Changing a minibinder against PtsN

The target is the PTS IIA-like nitrogen-regulatory protein PtsN from Gammaproteobacteria.

Target sequence: MPTTGILSPSAIRLDDDSPSKKRALEHAAQLLAPDDVELSERIYERLLERERLGSTGLSGGVALPHARMPEIKQTRGAFLRLTTPIDFDSIDGRPVDLVFALLVPEEATEEHLKLLAELARMFNDPAMRNELRHAAKEQAYDLLTRHIAHDAA

Starting binder, the first template: NKELLFKIEGEDEDGNTFRVMIILEGDTLRMSIVYNGKELDFPAGKANDRDSVDGLIWLLWIILLDLYEDFGEKVLPRKYYLKEIEKLLKKLQ

This is the structural model for those sequences.
């Protein structure tokens, strides 16, 4: 599969057993930088710092943690489906089992906002959330990349 | 038949600017974001659909937090934009 988009198959983890927001953010950071422990640790710190400004736990059991970093040259995404929904201080009070983490370059403001809007529309669809909750890895990748990978057109 | 439901804008010391608006056009909610002159504008669903309203608030919250990170408290005070979100929520009930 092409790896030119923001999400690669290796950045999708289904059945993740994270028991807390912090562990989920840590696992997301590992997926965002799988070959670089030091970068992964910095990503985790930035995701957590951004989360402290205000929760990215939204409605319907979805969270969209994200951060910006000067070390990043290309936008990256990671998707986690949790086996047990966790407390994420979501707007609707619902625990979260679908996490899409987004990491962007420091200077990417317009493209970042467009991507967040597209992700928000995708995850706000109850049918999409239901499909992701029951998907196998290849199906989850297809679902996510079909809606995201219309990126530069 | 457009109604402006929400508007926040600002400018920092370097001349960077933003504007976020939510507009009700007929029964459709629309979000408009301008950042340094470049505009994103998209429909956000129907005003009488709870899922659409929740999704719009979700997106607005994330965008305002990101703008707060970029522009800071001086340009976009947290108490101010939270109060404006609260006003919007009352309009959308």
């Amino acid at each position: 599969m092409p790896t030119t988009g923001i999400l690669s198959p290796s950045a999708i983890r289904l059945d993740d057993d994270s028991p807390s927001k912090k562990r989920a953010l840590e696992h997301a950071a590992q997926l965002l930088a799988p070959d670089d422990v030091e970068l992964s640790e910095r990503i985790y710190e930035r995701l957590l710092e951004r989360e402290r400004l205000g929760s990215t736990g939204l409605s319907g059991g979805v969270a969209l943690p994200h951060a910006r970093m000067p070390e990043i040259k290309q936008t990256r995404g990671a998707f986690l489906r949790l086996t047990t929904p966790i407390d994420f201080d979501s707007i609707d009070g619902r625990p979260v089992d679908l996490v899409f983490a987004l990491l962007v370059p420091e200077e990417a403001t317009e493209e970042h906002l467009k991507l967040l809007a597209e992700l928000a529309r995708m995850f706000n669809d109850p049918a999409m959330r239901n499909e992701l909750r029951h998907a196998a890895k290849e199906q989850a990748y297809d679902l996510l990349t079909r809606h995201i990978a219309h990126d530069a057109a | 038949n457009k109604e402006l439901l929400f508007k926040i804008e600002g400018e920092d010391e370097d001349g960077n600017t933003f504007r976020v608006m939510i507009i009700l056009e007929g029964d459709t909610l629309r979000m408009s974001i301008v950042y340094n002159g470049k505009e994103l504008d998209f429909p956000a669903g129907k005003a009488n659909d709870r899922d659409s309203v929740d999704g719009l608030i979700w997106l607005l919250w994330i965008i305002l937090l990101d703008l707060y990170e970029d522009f800071g408290e001086k340009v976009l005070p947290r108490k101010y934009y939270l109060k404006e979100i609260e006003k919007l929520l009352k309009k959308l009930q």

Every structure and every shift in binding described here is computed, not measured.

Problem 1. Is a gain, a loss or no difference in binding predicted from the binder changes F42G and D66H?

Solution. A loss. In the template, F42 rests on target A117, while D66 forms a salt bridge with target R50 and hydrogen bonds with target H66 and H112. The mutant cannot be placed reliably on PtsN, so neither change can be singled out.

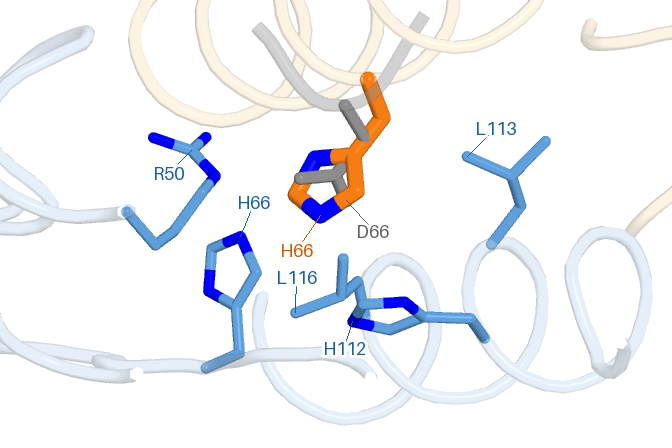
D66H beside target R50, H66 and H112, with the old side chain gray, the new one orange and target residues blue. Throughout, dashed lines are the polar contacts of just the one model drawn; some don't hold up in repeat predictions, and the text doesn't count them.

Problem 2. Are L59Y and L65E predicted to do anything to binding?

Solution. Yes, they weaken it. Both leucines lie in the binder's first helix, L59 against target A117 and L65 against target R50, L53 and G54. Bulk or charge may spoil this packing, but the mutant's placement is too uncertain to tell.

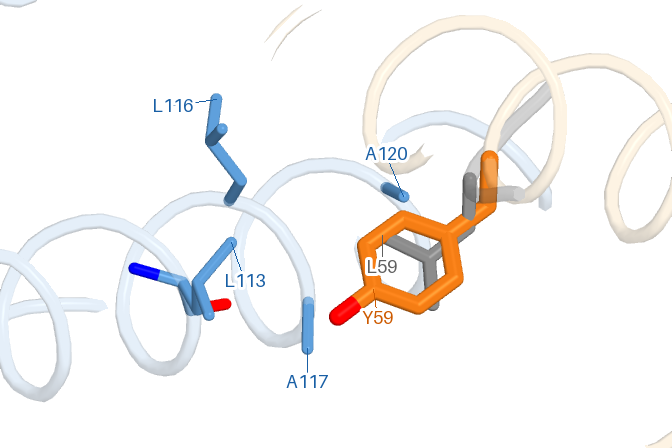
L59Y near target L113, L116, A117 and A120.

Problem 3. Is the binder expected to bind better with L40Q and D54Q?

Solution. No, about the same. Binder position 40 trades packing against target K114 for contacts with E110 and L113, including a hydrogen bond to the E110 backbone. Binder Q54 hydrogen-bonds to target N124. These bonds may only repay the cost of displacing water.

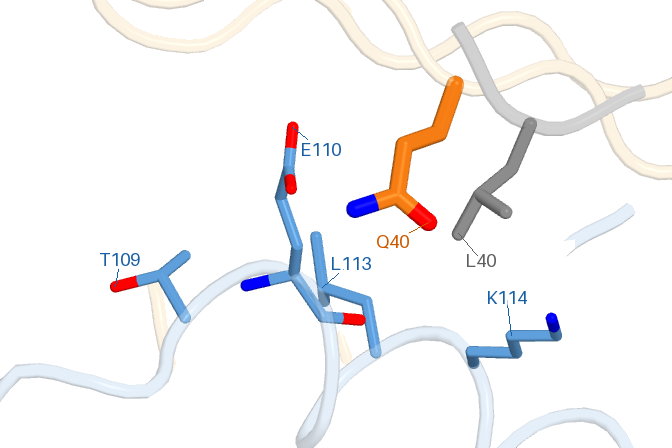
L40Q near target E110, L113 and K114.

Problem 4. Good or bad for predicted binding: G55Q?

Solution. Neither. Binder G55 only grazes target N124, whereas glutamine lies against both N124 and L58 of the target. There seems to be room for it, but no reward.

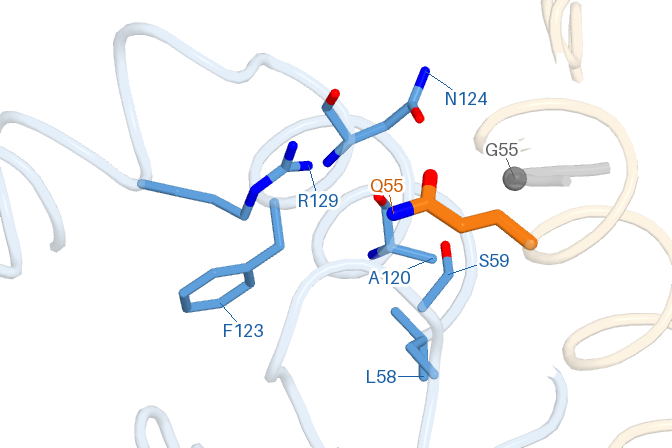
G55Q near target L58, S59 and N124.

Problem 5. Would L59F with D66T be expected to bind any differently from the template?

Solution. Yes, more weakly. Binder F59 reaches target A120 as well as A117. Binder T66 gives up aspartate's salt bridge and hydrogen bonds to lean on target H112 and L113. This mutant alone cannot show which change is responsible.

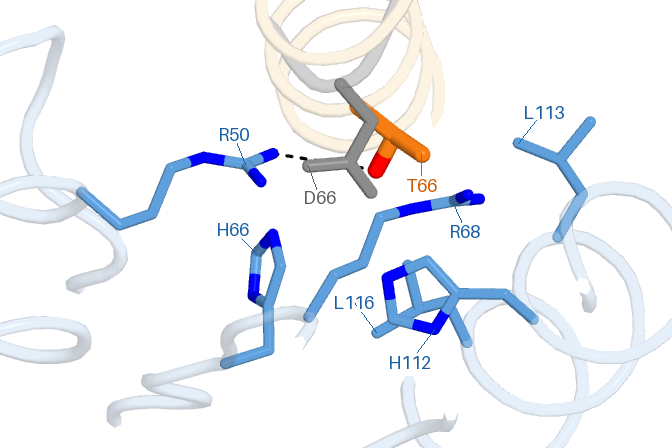
D66T near target R50, H66, H112 and L113.

Problem 6. Assume W58L and E69Y are introduced. Is binding predicted to drop?

Solution. Yes, it is. The template's W58 contacts target L58, L64 and A120, and its E69 contacts target L53. The mutant has no dependable bound structure, so contacts cannot explain the drop.

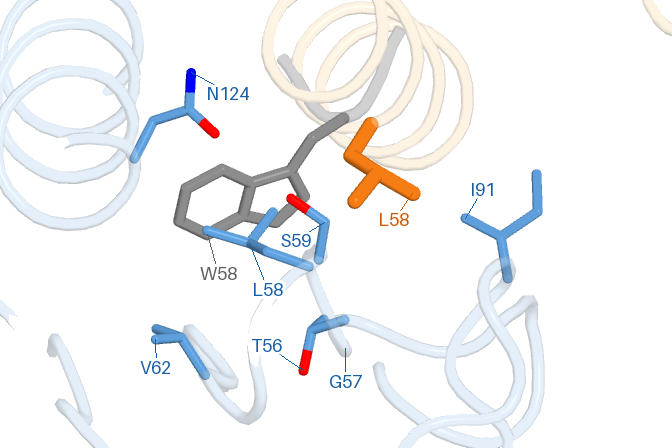
W58L near target T56, G57 and L58.

Problem 7. Gain, loss or no difference in predicted binding from W61F?

Solution. No real difference. Binder W61 merely brushes target G54 and S55, and phenylalanine still brushes S55. So peripheral a ring probably has little to lose.

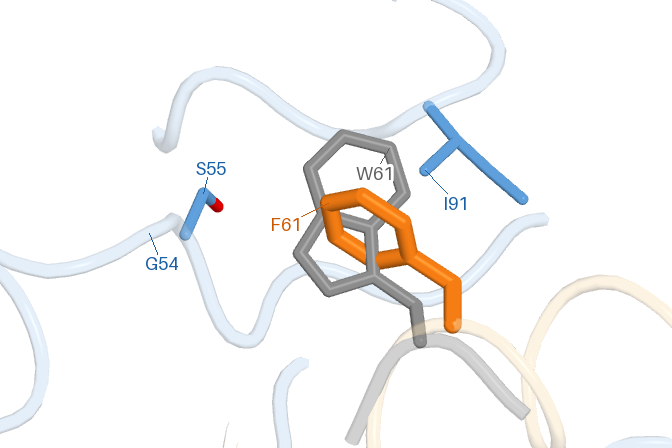
W61F near target G54, S55 and I91.

Problem 8. Do I62F and I63L affect computed binding at all?

Solution. Yes, they weaken it. Binder F62 spreads over target T56, L58, L64 and H66 but loses isoleucine's backbone hydrogen bond to target R50. Binder L63 stays on target L113, while binder D66 loses its bond to target H66. The new shapes may unsettle the helix's fit.

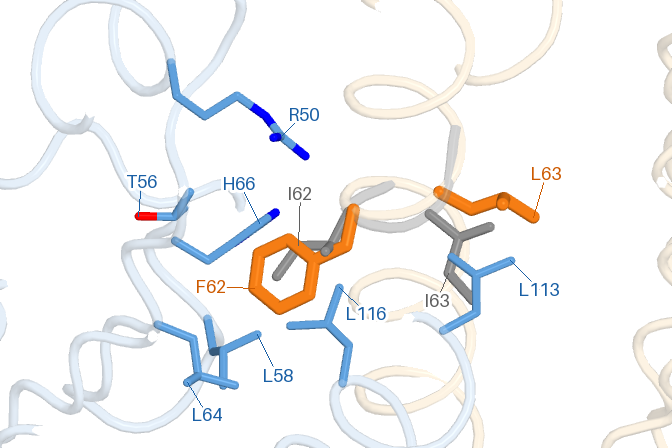
I62F and I63L near target R50, L58, H66 and L113.

Problem 9. Is the binder predicted to bind better with A44F?

Solution. Yes, better. A44, on the binder's fourth strand, makes no lasting contact, whereas phenylalanine reaches target A120 and R121. The ring probably covers nonpolar surface on this target helix, including arginine's hydrocarbon stem. This mutant replaces the starting binder as the template.

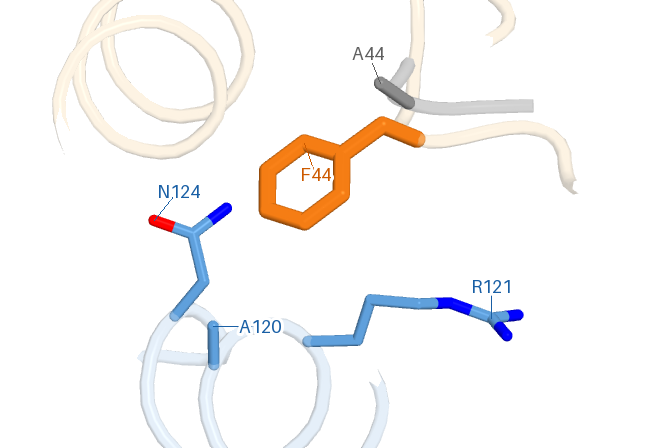
A44F near target A120, R121 and N124.

Problem 10. Good or bad for modelled binding: L59W?

Solution. Very bad. Tryptophan touches target A117 just as leucine does, and binder D51 loses its backbone hydrogen bond to target N124. Every mutant so far with an aromatic ring at 59 fares worse, suggesting a space too tight for one.

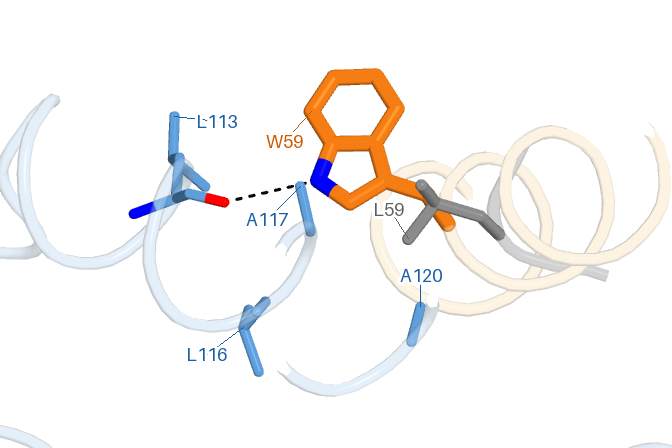
L59W near target L116, A117 and A120.

Problem 11. Would K38A and F42G leave predicted binding any different from the template's?

Solution. Yes, weaker. Binder A38 still touches target E110 but cannot form lysine's salt bridge, and binder G42 loses the ring's contacts with target A117 and R121. Either loss along the fourth strand could matter.

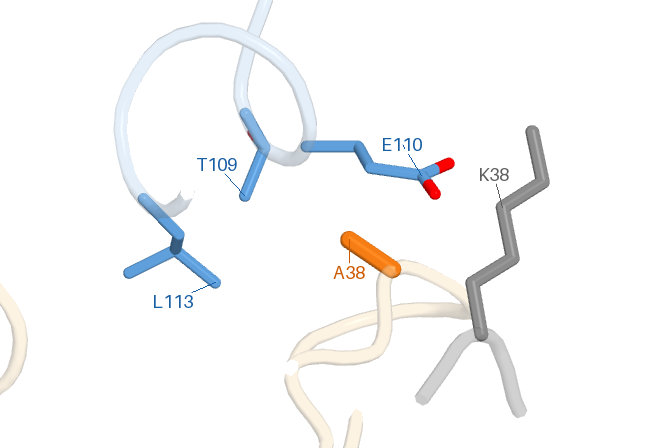
K38A near target T109, E110 and L113.

Problem 12. Suppose G55Y and I57D are made. Is binding predicted to fall?

Solution. Yes, it is. Both binder positions gain contacts, Y55 with target A120 and N124, and D57 with target I91, but binder F44 loses target R121. Tyrosine may crowd F44, or the charged aspartate may sit poorly against a nonpolar side chain.

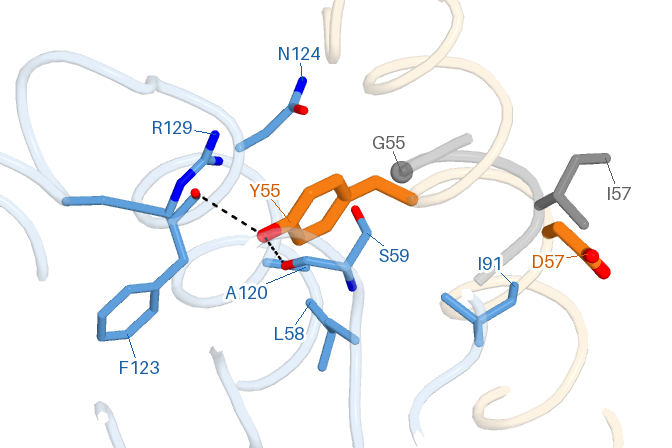
G55Y and I57D near target I91, A120 and N124.

Problem 13. Is a gain, a loss or no difference in binding expected from D66T and D70E?

Solution. A large gain. Binder D66 and D70 give up salt bridges to target R50 and R68, respectively. Instead, T66 rests on target L113, probably through its methyl group, and the longer E70 hydrogen-bonds to target T109. Neither earns the credit alone, though the result casts suspicion on L59F in Problem 5. Both changes join the template.

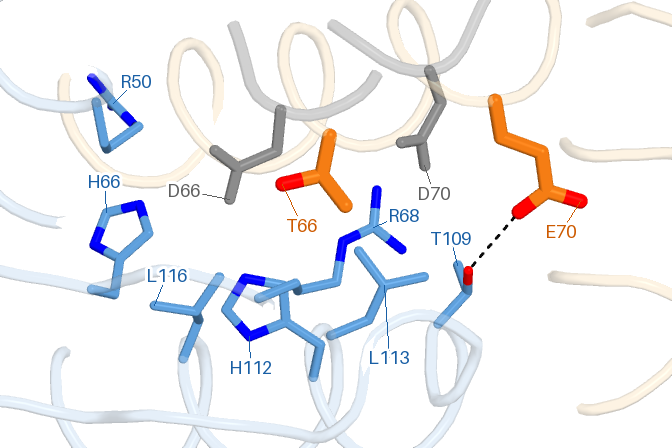
D66T and D70E near target R50, R68, T109 and L113.

Problem 14. Do K38H and L65Y do anything to predicted binding?

Solution. Not really. Binder H38 keeps touching target E110 without the salt bridge, while binder Y65 adds target R50 to leucine's contact with target L53. The effects may cancel, or both may be small.

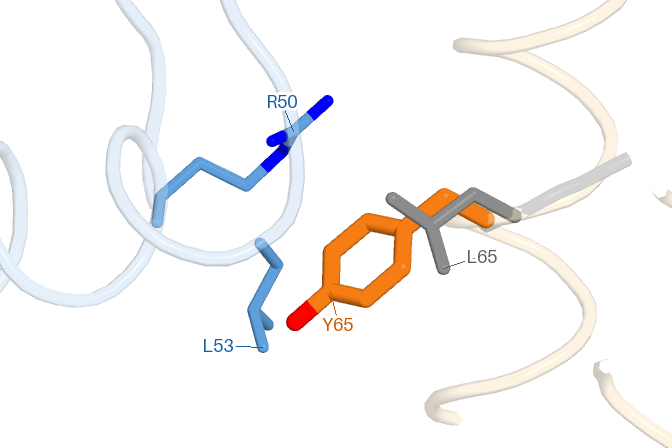
L65Y near target R50 and L53.

Problem 15. Is binding expected to improve with E70Y and R78V?

Solution. No, it is predicted to be far worse. Binder Y70 touches target T109 but loses glutamate's hydrogen bond. In the binder's second helix, V78 loses arginine's faint contact with target L53. The missing bond is a plausible cause, but neither change is tested alone.

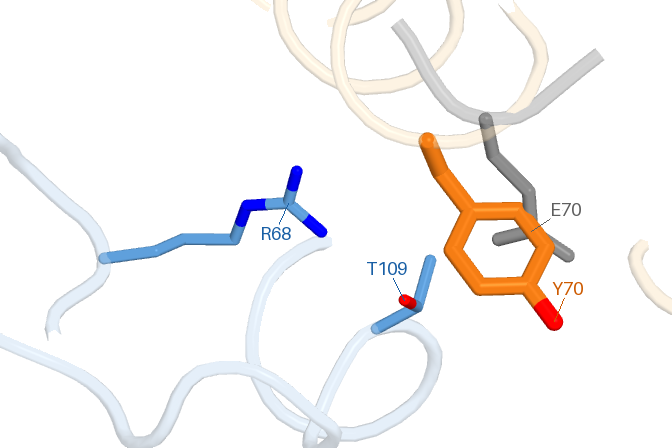
E70Y near target R68 and T109.

Problem 16. Would a mutant with L40I and W58A be predicted to bind differently from the template?

Solution. Yes, far more strongly. Binder I40 keeps leucine's contact with target K114. Binder A58 retains target L58 but loses tryptophan's contacts with target T56 and L64. The contacts do not readily explain the gain; less bulk might help the helix settle, yet W58L fares worse alongside E69Y, and L40I may contribute. Both changes are kept.

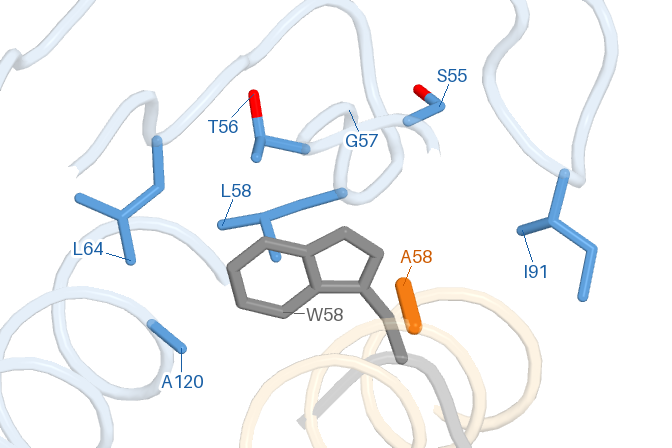
W58A near target T56, L58 and L64.

The best design overall carries L40I, A44F, W58A, D66T and D70E. Its interface is confidently modelled, and it is predicted to bind far better than the start.

Final sequence: NKELLFKIEGEDEDGNTFRVMIILEGDTLRMSIVYNGKEIDFPFGKANDRDSVDGLIALLWIILLTLYEEFGEKVLPRKYYLKEIEKLLKKLQ

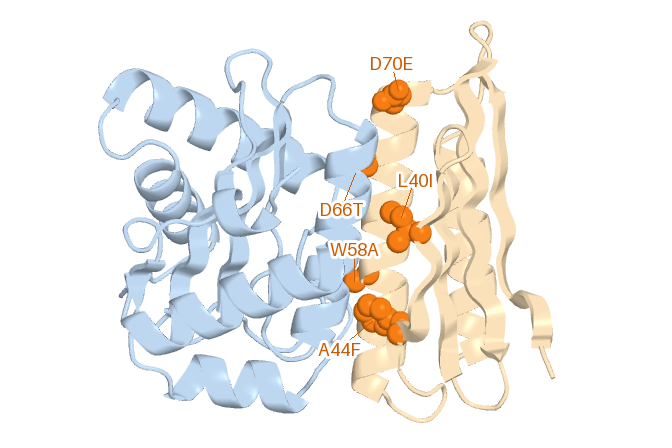
The whole final complex, with the target pale blue, the binder pale orange and side chains that differ from the start as orange spheres.

The predictions favor a binder that covers the target helix from T109 to N124 with well-fitted, mostly nonpolar side chains. From the binder's strands, Y35 and I40 meet target L113 and K114, while F42 and F44 cover target A117, A120 and R121. The ring at 44 is the only gain traced to a single change. From the binder's first helix, medium-sized L59, I62 and I63 lie along target L113, L116, A117 and A120, with L65 against target R50 and L53.

At the edge, the favored design uses long charged side chains: binder K38 pairs with target E110, and binder E70 reaches both T109 and R68 of the target in the final complex. Threonine at binder position 66 is favored together with E70, and alanine at 58 together with I40.

The predictions argue against aromatic bulk at binder position 59 and, less certainly because the changes come in pairs, against glycine at 42, phenylalanine at 62 and tyrosine at 70. Extra polar contacts from binder positions 54 and 55 bring no evident benefit, so fit appears to matter more than simply touching more of PtsN.